The target was the flagellar secretion chaperone FliS from Paenibacillaceae.

Target sequence: MIYSPYQKYQQAQAQTASKSKLLIMLYDGAIRFVKAGIEGIEERNYEKANNNLCKAQAIIHELISSLNFDYPISKELLTMYEYMLHCLIESNIRKNKEKAEEALEYIVDLRETWMQVTKMPGAVGEA

Starting binder, a nanobody numbered sequentially along its chain: QVQLQESGGGLVQPGGSLRLSCAASGTDYGLKFMGWYRQAPGKERELVASIFGRNFTNYAESVEGRFTISRDNVKNTLYLQMNSLKPEDTAMYYCRDLITGSWGQGTQVTVSS

Predicted complex (target, then binder):
């Protein structure tokens, strides 16, 4: 395969932007599924709770599998993701919405934090 | 270029307390993903505590319950409150920005009777 340096540069930029969008979409998906799972628990609709909490767990597994351990942050993200997975599993087994609410808090905080990290302070739209 | 400078180290007796500070500059995202590490002579640098996002914290088993990581986003400063210090806590302590991997220069903590 033959690549020009210009095409390689553009491809790297496109992959970086796509990974950022994918990350936020995964967090948003996980948030929606956890909220629906909590609703299922509150309604005593345990099929709804199970289906949605399992889908949230699948997203957390996807986040874990996408980690690149060449970066120093990835080991700590793994710890956080594993704890969130524990919370979602425990919530689904025991139908305990409080554990799912704890996981939801962490997912929302991560999503908001990553939004802040990917935005330049005061620079966007001014240059 | 994230720049990190630790301070607050020193000599303390066992059971004493110290508060380490890490002043940060050059970060566009603040102190969102930070850690404290330590390195004793002849040993590898090890994680002591980390703080992610608002309040997700993680501690090494050897310091849990004794050390507290925190930050002040207004002063752009990361802290490590170290209580009930033991001789085994003697090490050079470093803060680290986990986004860039950047290290501070370190501050020495020595716990001896």
């Amino acid at each position: 395969m033959i690549y020009s340096p210009y095409q390689k540069y553009q491809q790297a930029q496109a992959q970086t932007a796509s990974k950022s969008k994918l990350l936020i979409m995964l967090y948003d998906g996980a948030i929606r599924f956890v909220k629906a799972g909590i609703e299922g628990i509150e309604e005593r609709n345990y099929e709804k709770a199970n289906n949605n909490l399992c889908k949230a767990q699948a997203i957390i597994h996807e986040l874990i599998s996408s980690l690149n351990f060449d970066y120093p942050i990835s080991k700590e993200l793994l710890t956080m993701y594993e704890y969130m997975l524990h919370c979602l599993i425990e919530s689904n087994i025991r139908k305990n919405k409080e554990k799912a609410e704890e996981a939801l808090e962490y997912i929302v905080d991560l999503r908001e934090t990553w939004m802040q990290v990917t935005k330049m302070p005061g620079a966007v739209g001014e240059a | 270029q994230v720049q990190l400078q630790e301070s607050g180290g020193g000599l303390v007796q066992p059971g004493g307390s110290l508060r380490l500070s890490c002043a940060a500059s050059g970060t566009d995202y603040g102190l969102k993903f930070m850690g404290w590490y330590r390195q004793a002579p002849g040993k590898e640098r090890e994680l002591v505590a980390s703080i992610f996002g608002r309040n997700f914290t993680n501690y090494a088993e050897s310091v849990e319950g004794r050390f507290t990581i925190s930050r002040d986003n207004v002063k752009n400063t990361l802290y490590l409150q170290m209580n009930s210090l033991k001789p085994e806590d003697t090490a050079m302590y470093y803060c680290r920005d986990l986004i860039t991997g950047s290290w501070g220069q370190g501050t020495q903590v020595t716990v001896s009777s």

All structures and binding outcomes described here were computed predictions, and none was measured in an experiment.

The first step introduced G53K + R54K + F56W into the binder's CDR2 loop, and the verdict was improved predicted binding. Binder G53 had only grazed target D109 and T113, whereas K53 lay against D109 and formed a salt bridge with E112, placing a positive charge beside an acidic patch. Binder W56 spread a larger ring over the same target residues as F56 had: T79, M80, Y83 and Y106. Binder R54 had made a backbone hydrogen bond to target D109, but K54 found no lasting contact. Because the mutations came together, none could be credited alone. All three were carried forward as the running best.

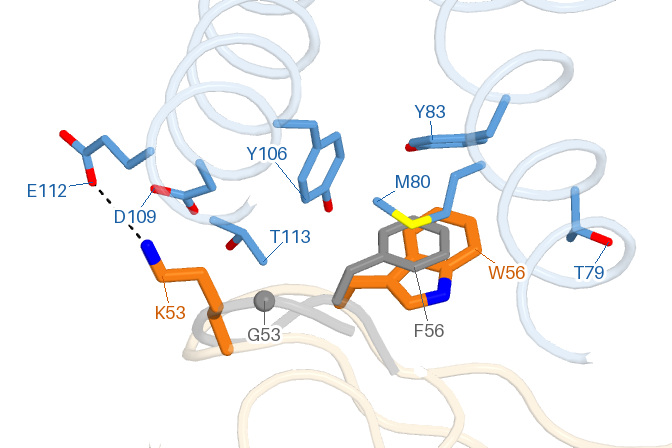
Binder mutations F56W and G53K beside target T79, M80, Y83, Y106, D109 and E112, with old side chains in gray, new ones in orange and target residues in blue. In every panel, a dashed line is a polar contact in that particular model; some don't hold up in repeat predictions, and the text doesn't count them.

Step 2 made L98W in the binder's CDR3, and its predicted effect on affinity was strongly detrimental. L98 had rested against target I73 and E76, but the variant could not be placed reliably on the target. The bulky indole may not have fitted the space that leucine occupied. L98 was kept.

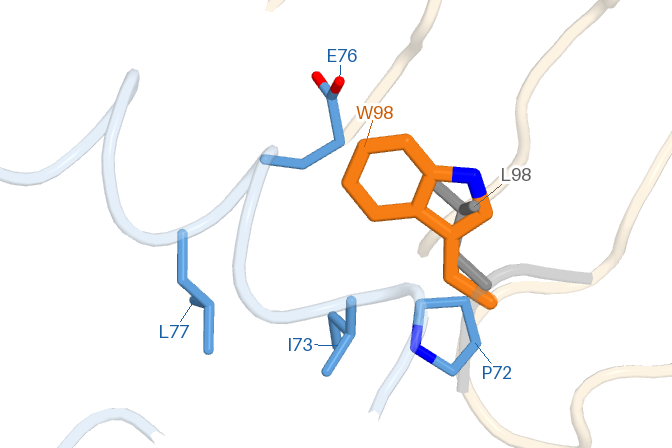
L98W superimposed on the earlier design's pose, near target P72, I73, E76 and L77.

Step 3 tried F52W in CDR2, and engagement with the target was predicted to fade. Binder F52 had touched target M80, D109, L110 and T113, and W52 exchanged T113 for Y106. Nearby, binder F33 shifted from target E76 to L110, binder L98 also left E76, and binder N55 lost a hydrogen bond to target E105. The larger ring seemed to unsettle its neighbors, and F52 stayed.

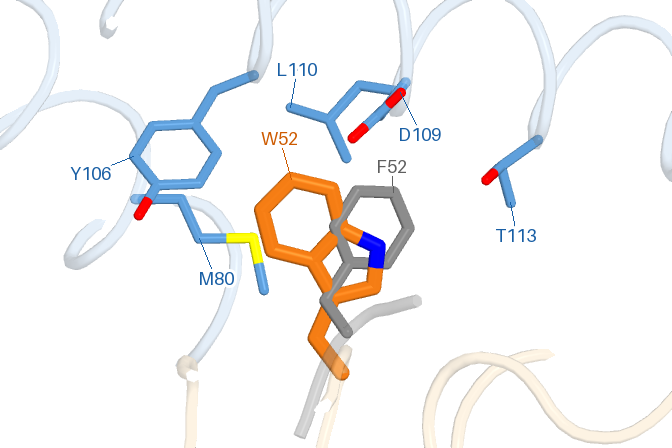
F52W with target M80, Y106, D109, L110 and T113.

In step 4, the computed verdict on K53H was greatly reduced binding. Binder H53 remained against target D109 and hydrogen-bonded to it, but the salt bridge to E112 disappeared, and binder F52 lost contact with target D109 and L110. Histidine is shorter than lysine and mostly uncharged at neutral pH, so it probably suited this acidic patch less well. The running best kept K53.

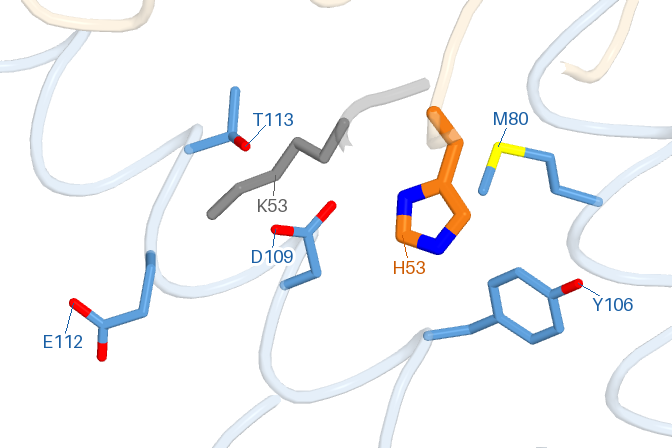
K53H with target M80, Y106, D109, E112 and T113.

Step 5 combined K53Y + N55F + L98G, and the expected effect on affinity was severely detrimental. No dependable bound arrangement emerged. In the running best, binder K53 had paired with target E112, binder N55 had hydrogen-bonded to target E105, and binder L98 had covered target I73 and E76. The mutations removed a charge, a polar amide and a hydrophobic side chain at once, so their separate costs were unknown. All were discarded.

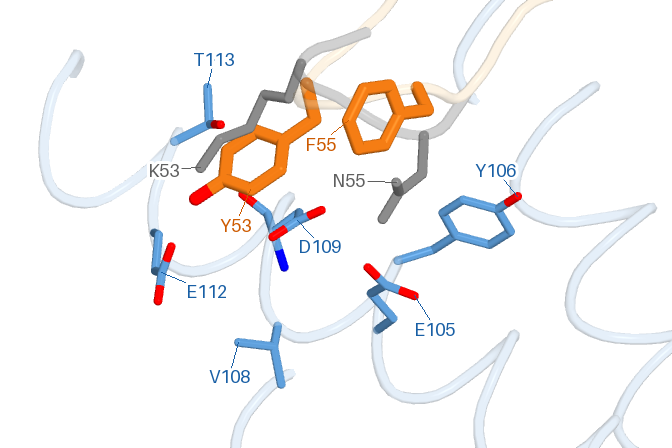
K53Y and N55F superimposed on the earlier design's pose, near target E105, Y106, D109 and E112.

Step 6 made N58R in CDR2, and the variant's engagement with the target was predicted to intensify. Binder N58 had scarcely reached target E76 and T79, while R58 formed a salt bridge with E76 and lay along T79. Arginine plausibly supplied both the length and the positive charge needed to meet that carboxylate. N58R joined the running best.

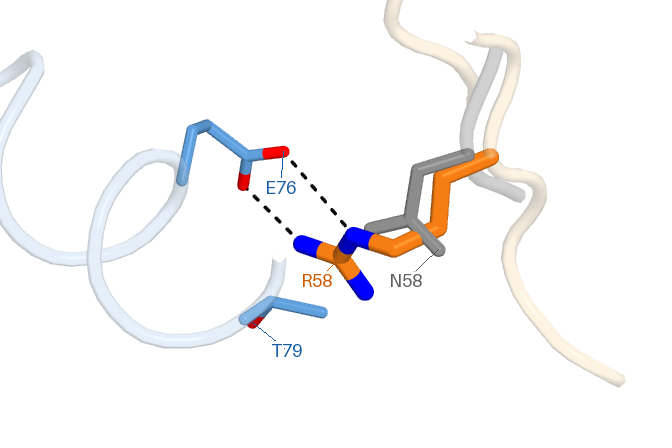
N58R with target E76 and T79.

In step 7, the verdict on I99R in CDR3 was sharply reduced predicted binding. Binder I99 had made a nonpolar contact with target V117, and the variant yielded no trustworthy complex. A likely reason was that a charged group is costly to strip of water against a hydrophobic surface. I99 was retained.

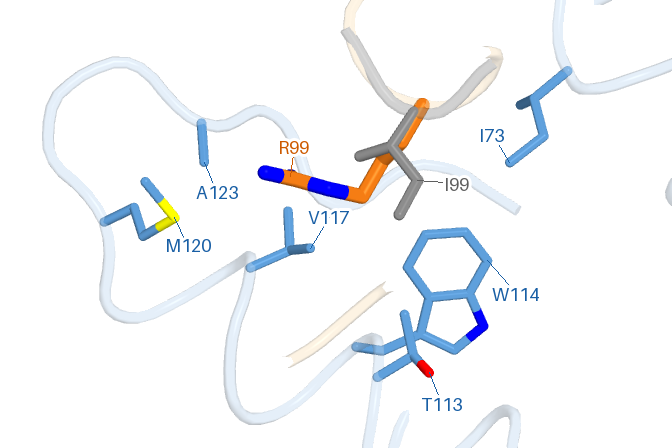
I99R superimposed on the earlier design's pose, near target I73, W114, V117 and M120.

Step 8 altered all three binder loops with Y29W + F52M + L98S, and the modelled effect on affinity was strongly detrimental. Binder W29 added target Q116 to the existing contacts with V117 and M120, and binder S98 still touched target I73. Binder M52, however, met target E76 and M80, giving up the phenyl ring's contacts with D109, L110 and T113. Binder K32 gained a salt bridge to target D109, while binder R58 and N55 lost their polar links to target E76 and E105, respectively. Losing the ring may have mattered, but this step did not isolate it. The set was dropped.

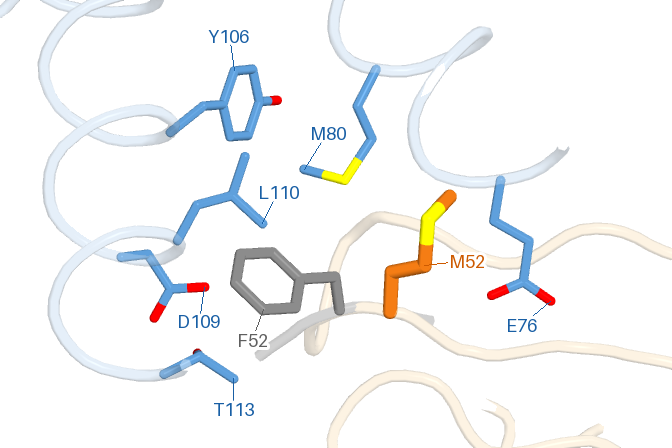
F52M with target E76, M80, D109, L110 and T113.

Step 9 tried Y29F in CDR1, and predicted engagement remained about steady. Binder F29 kept the contact with target V117, although both it and binder D28 lost touch with target M120. The tyrosine hydroxyl and these contacts apparently contributed little. With no clear gain, the running best kept Y29.

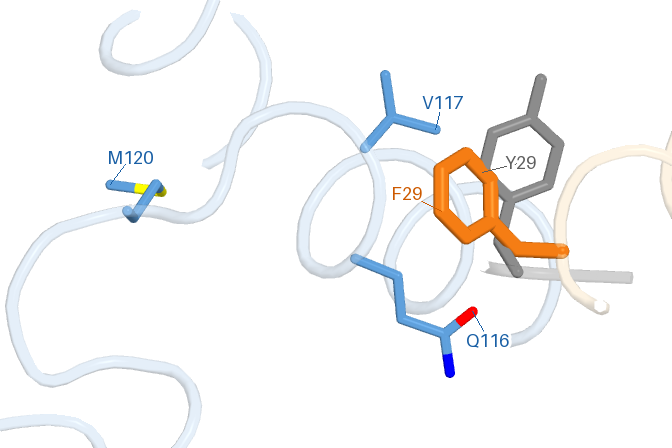
Y29F with target Q116, V117 and M120.

In step 10, the verdict on F33L in CDR1 was reduced predicted binding. Binder F33 had spanned target I73, E76, L77 and M80, whereas L33 reached only I73. The hydrogen bond from binder N55 to target E105 was also lost. Leucine preserved hydrophobicity but seemed too small to cover this stretch of helix, and it was not adopted.

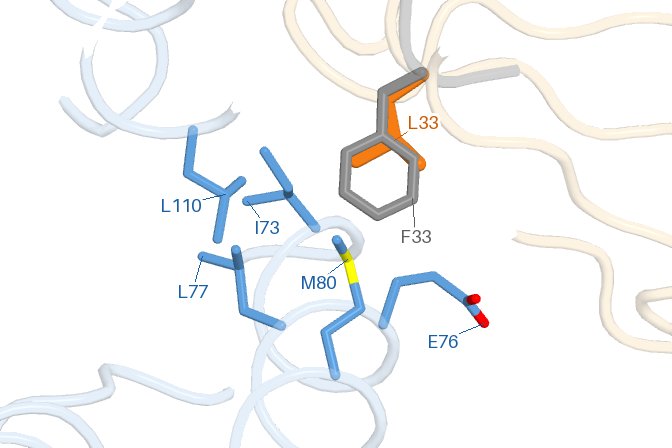
F33L with target I73, E76, L77, M80 and L110.

Step 11 made K53H + W56I + R58S in CDR2, and the computed effect on affinity was highly detrimental. The variant's position on the target was uncertain. The mutations removed the charges through which binder K53 had paired with target D109 and E112 and binder R58 with target E76, along with the ring covering target T79, M80, Y83 and Y106. K53H alone had already been very costly, so the result said little about the other two. The running best stood.

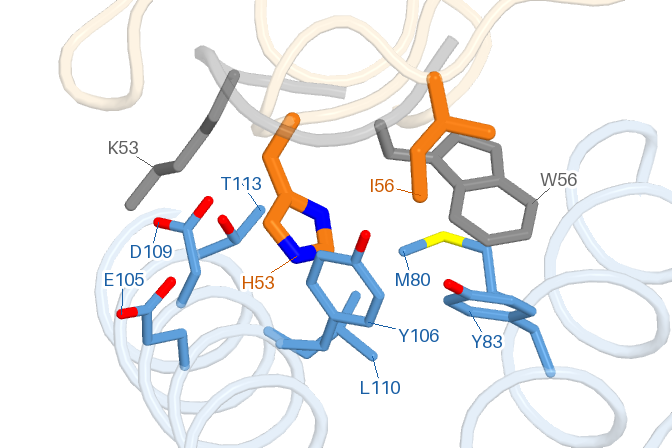
K53H and W56I with target M80, Y83, Y106, D109 and T113.

Step 12 introduced F33W, and engagement with the target was expected to intensify. Binder W33 kept the contacts with target I73, E76, L77 and M80 and extended to L110. The gain came even though binder D28 left target M120 and binder N55 lost its hydrogen bond to target E105. Leucine, phenylalanine and tryptophan thus formed a rising series, suggesting that this largely nonpolar site rewarded a broad side chain. F33W entered the running best.

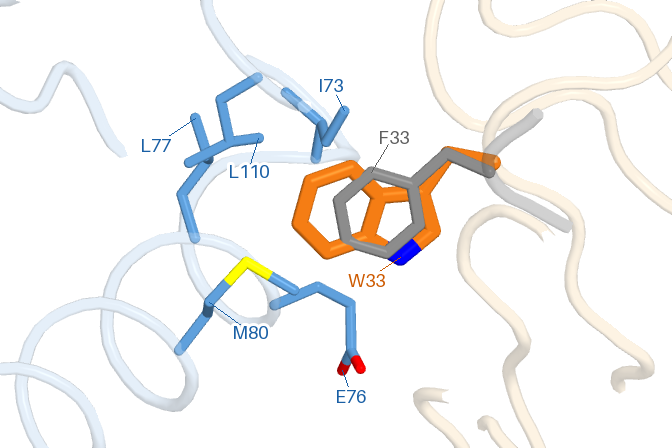
F33W with target I73, E76, L77, M80 and L110.

In step 13, the modelled verdict on S50N + K53R + I99V was reduced binding. Binder N50 hydrogen-bonded to target E76, as S50 had, but no longer nestled against it. Binder R53 formed a salt bridge with target D109, which K53 by now merely touched, and binder V99 preserved the contacts with target W114 and V117. Meanwhile, binder R58 lost its salt bridge to target E76. A disturbance around that glutamate may have outweighed the new charge pair, though no single mutation could be blamed. None was kept.

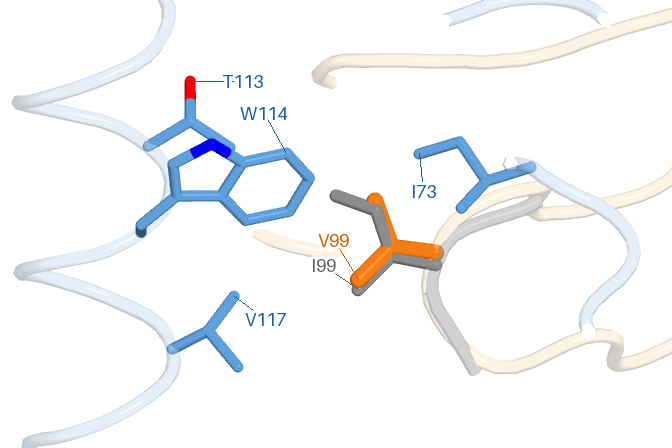
I99V with target I73, T113, W114 and V117.

Step 14 made L98Y, and the predicted effect on affinity was detrimental. Binder L98 had touched target I73, and Y98 added P72 and E76, so the contacts alone did not explain the decline. Taken with L98W, the result suggested that this position accommodated aromatic bulk poorly. Leucine stayed.

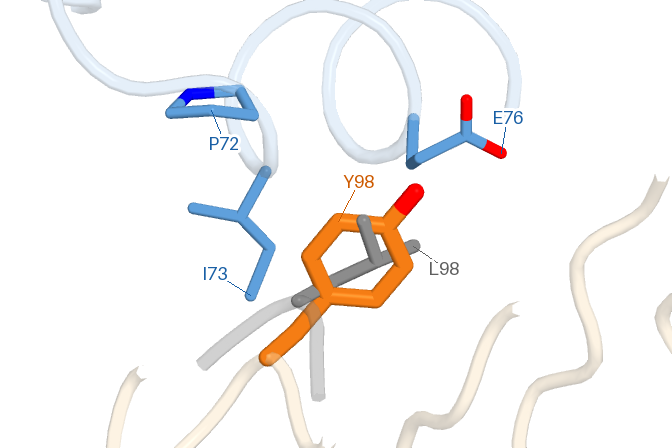
L98Y with target P72, I73 and E76.

Step 15 tried I99D, and the variant's engagement was predicted to fade markedly. Binder I99 had sat against target W114 and V117, and with aspartate no convincing binding geometry was found. Both a positive and a negative side chain had now fared badly here, consistent with a need for nonpolar contact. The mutation was rejected.

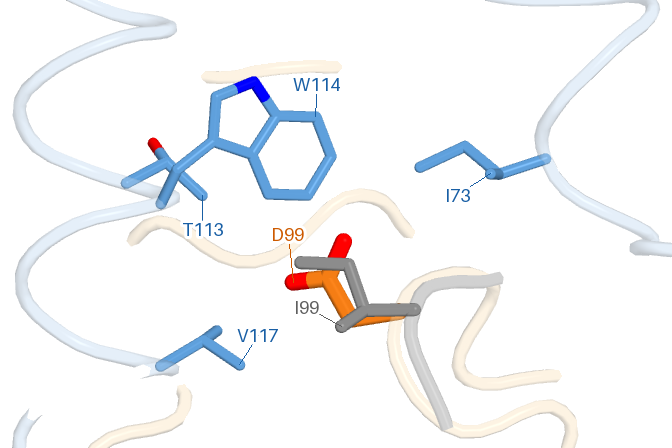
I99D superimposed on the earlier design's pose, near target I73, T113, W114 and V117.

In step 16, the verdict on I99L was reduced predicted binding. Binder L99 still met target W114 but exchanged V117 for I73. Leucine matches isoleucine in size and branches one carbon farther from the backbone, so shape appeared to matter as well as hydrophobicity. The running best kept I99.

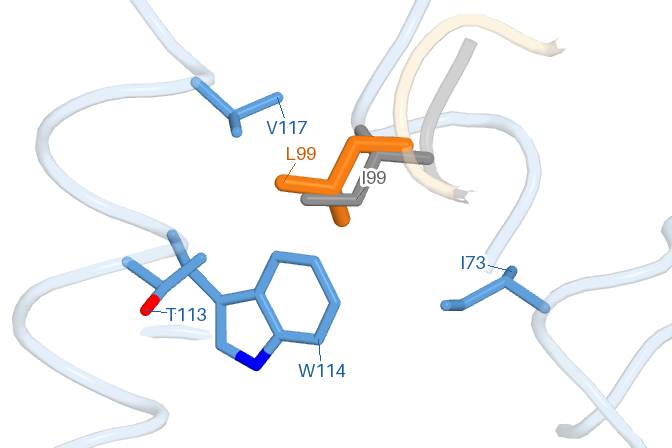
I99L with target I73, T113, W114 and V117.

Step 17 combined F52E + I99P + G101R, and the expected effect on affinity was strongly detrimental. The complex could not be modelled with confidence, leaving only the old contacts as a guide. Binder E52 put a negative charge where a ring had met target M80, L110 and the acidic D109. Binder P99 replaced the isoleucine beside target W114 and V117 with a residue that constrains the backbone, and binder R101 added bulk where glycine had just brushed target P72. Any of these could have contributed, and none was carried forward.

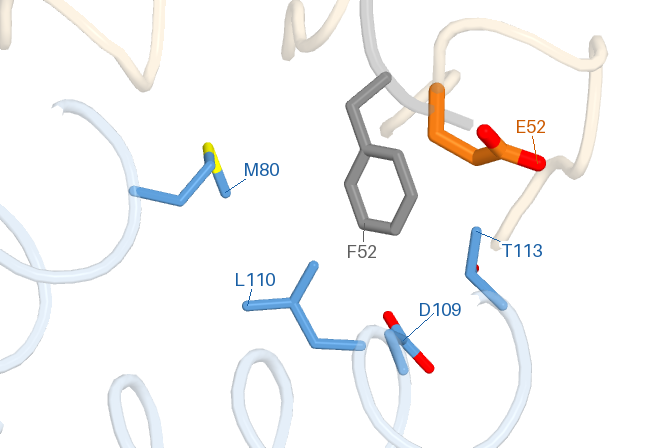
F52E with target M80, D109, L110 and T113.

The best design overall carried F33W + G53K + R54K + F56W + N58R. It was predicted to bind far better than the starting nanobody, and its interface was modelled with confidence.

Final sequence: QVQLQESGGGLVQPGGSLRLSCAASGTDYGLKWMGWYRQAPGKERELVASIFKKNWTRYAESVEGRFTISRDNVKNTLYLQMNSLKPEDTAMYYCRDLITGSWGQGTQVTVSS

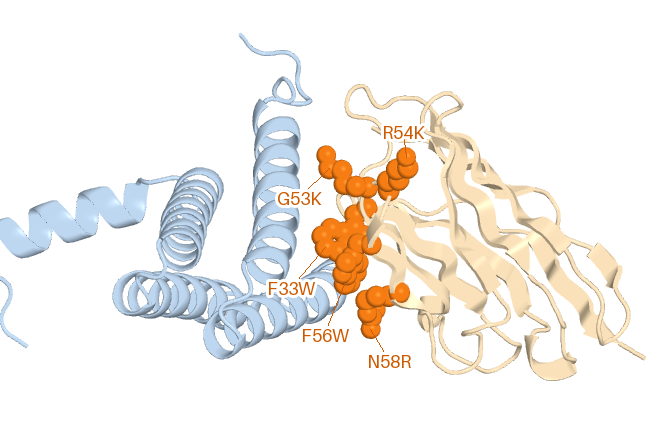
The whole final complex, with the target in pale blue, the binder in pale orange and the side chains that differ from the start as orange spheres.

The predictions favored a binder that laid aromatic side chains across the FliS helices around target M80. Binder position 33 did best with tryptophan, reaching from target I73 to L110, whereas binder position 52 did better with phenylalanine than with tryptophan. Binder W56 covered target T79, M80 and Y106, although its own benefit was never isolated.

Around this core, the predictions favored long, positively charged side chains facing the target's acidic residues. Binder R58 paired with target E76, which also accepted a hydrogen bond from binder S50. Binder K53 lay beside target D109, though its earlier salt bridges were absent from the final model. In CDR3, the preference was for aliphatic residues of a particular shape, with binder L98 against target I73 and binder I99 against target W114 and V117. Binder position 29 tolerated either tyrosine or phenylalanine.

The binder changes that the predictions most clearly disfavored were a charge at 99, histidine at 53 and tryptophan at 98. Tyrosine at 98, tryptophan at 52 and leucine at 33 or 99 carried smaller but still plain predicted costs.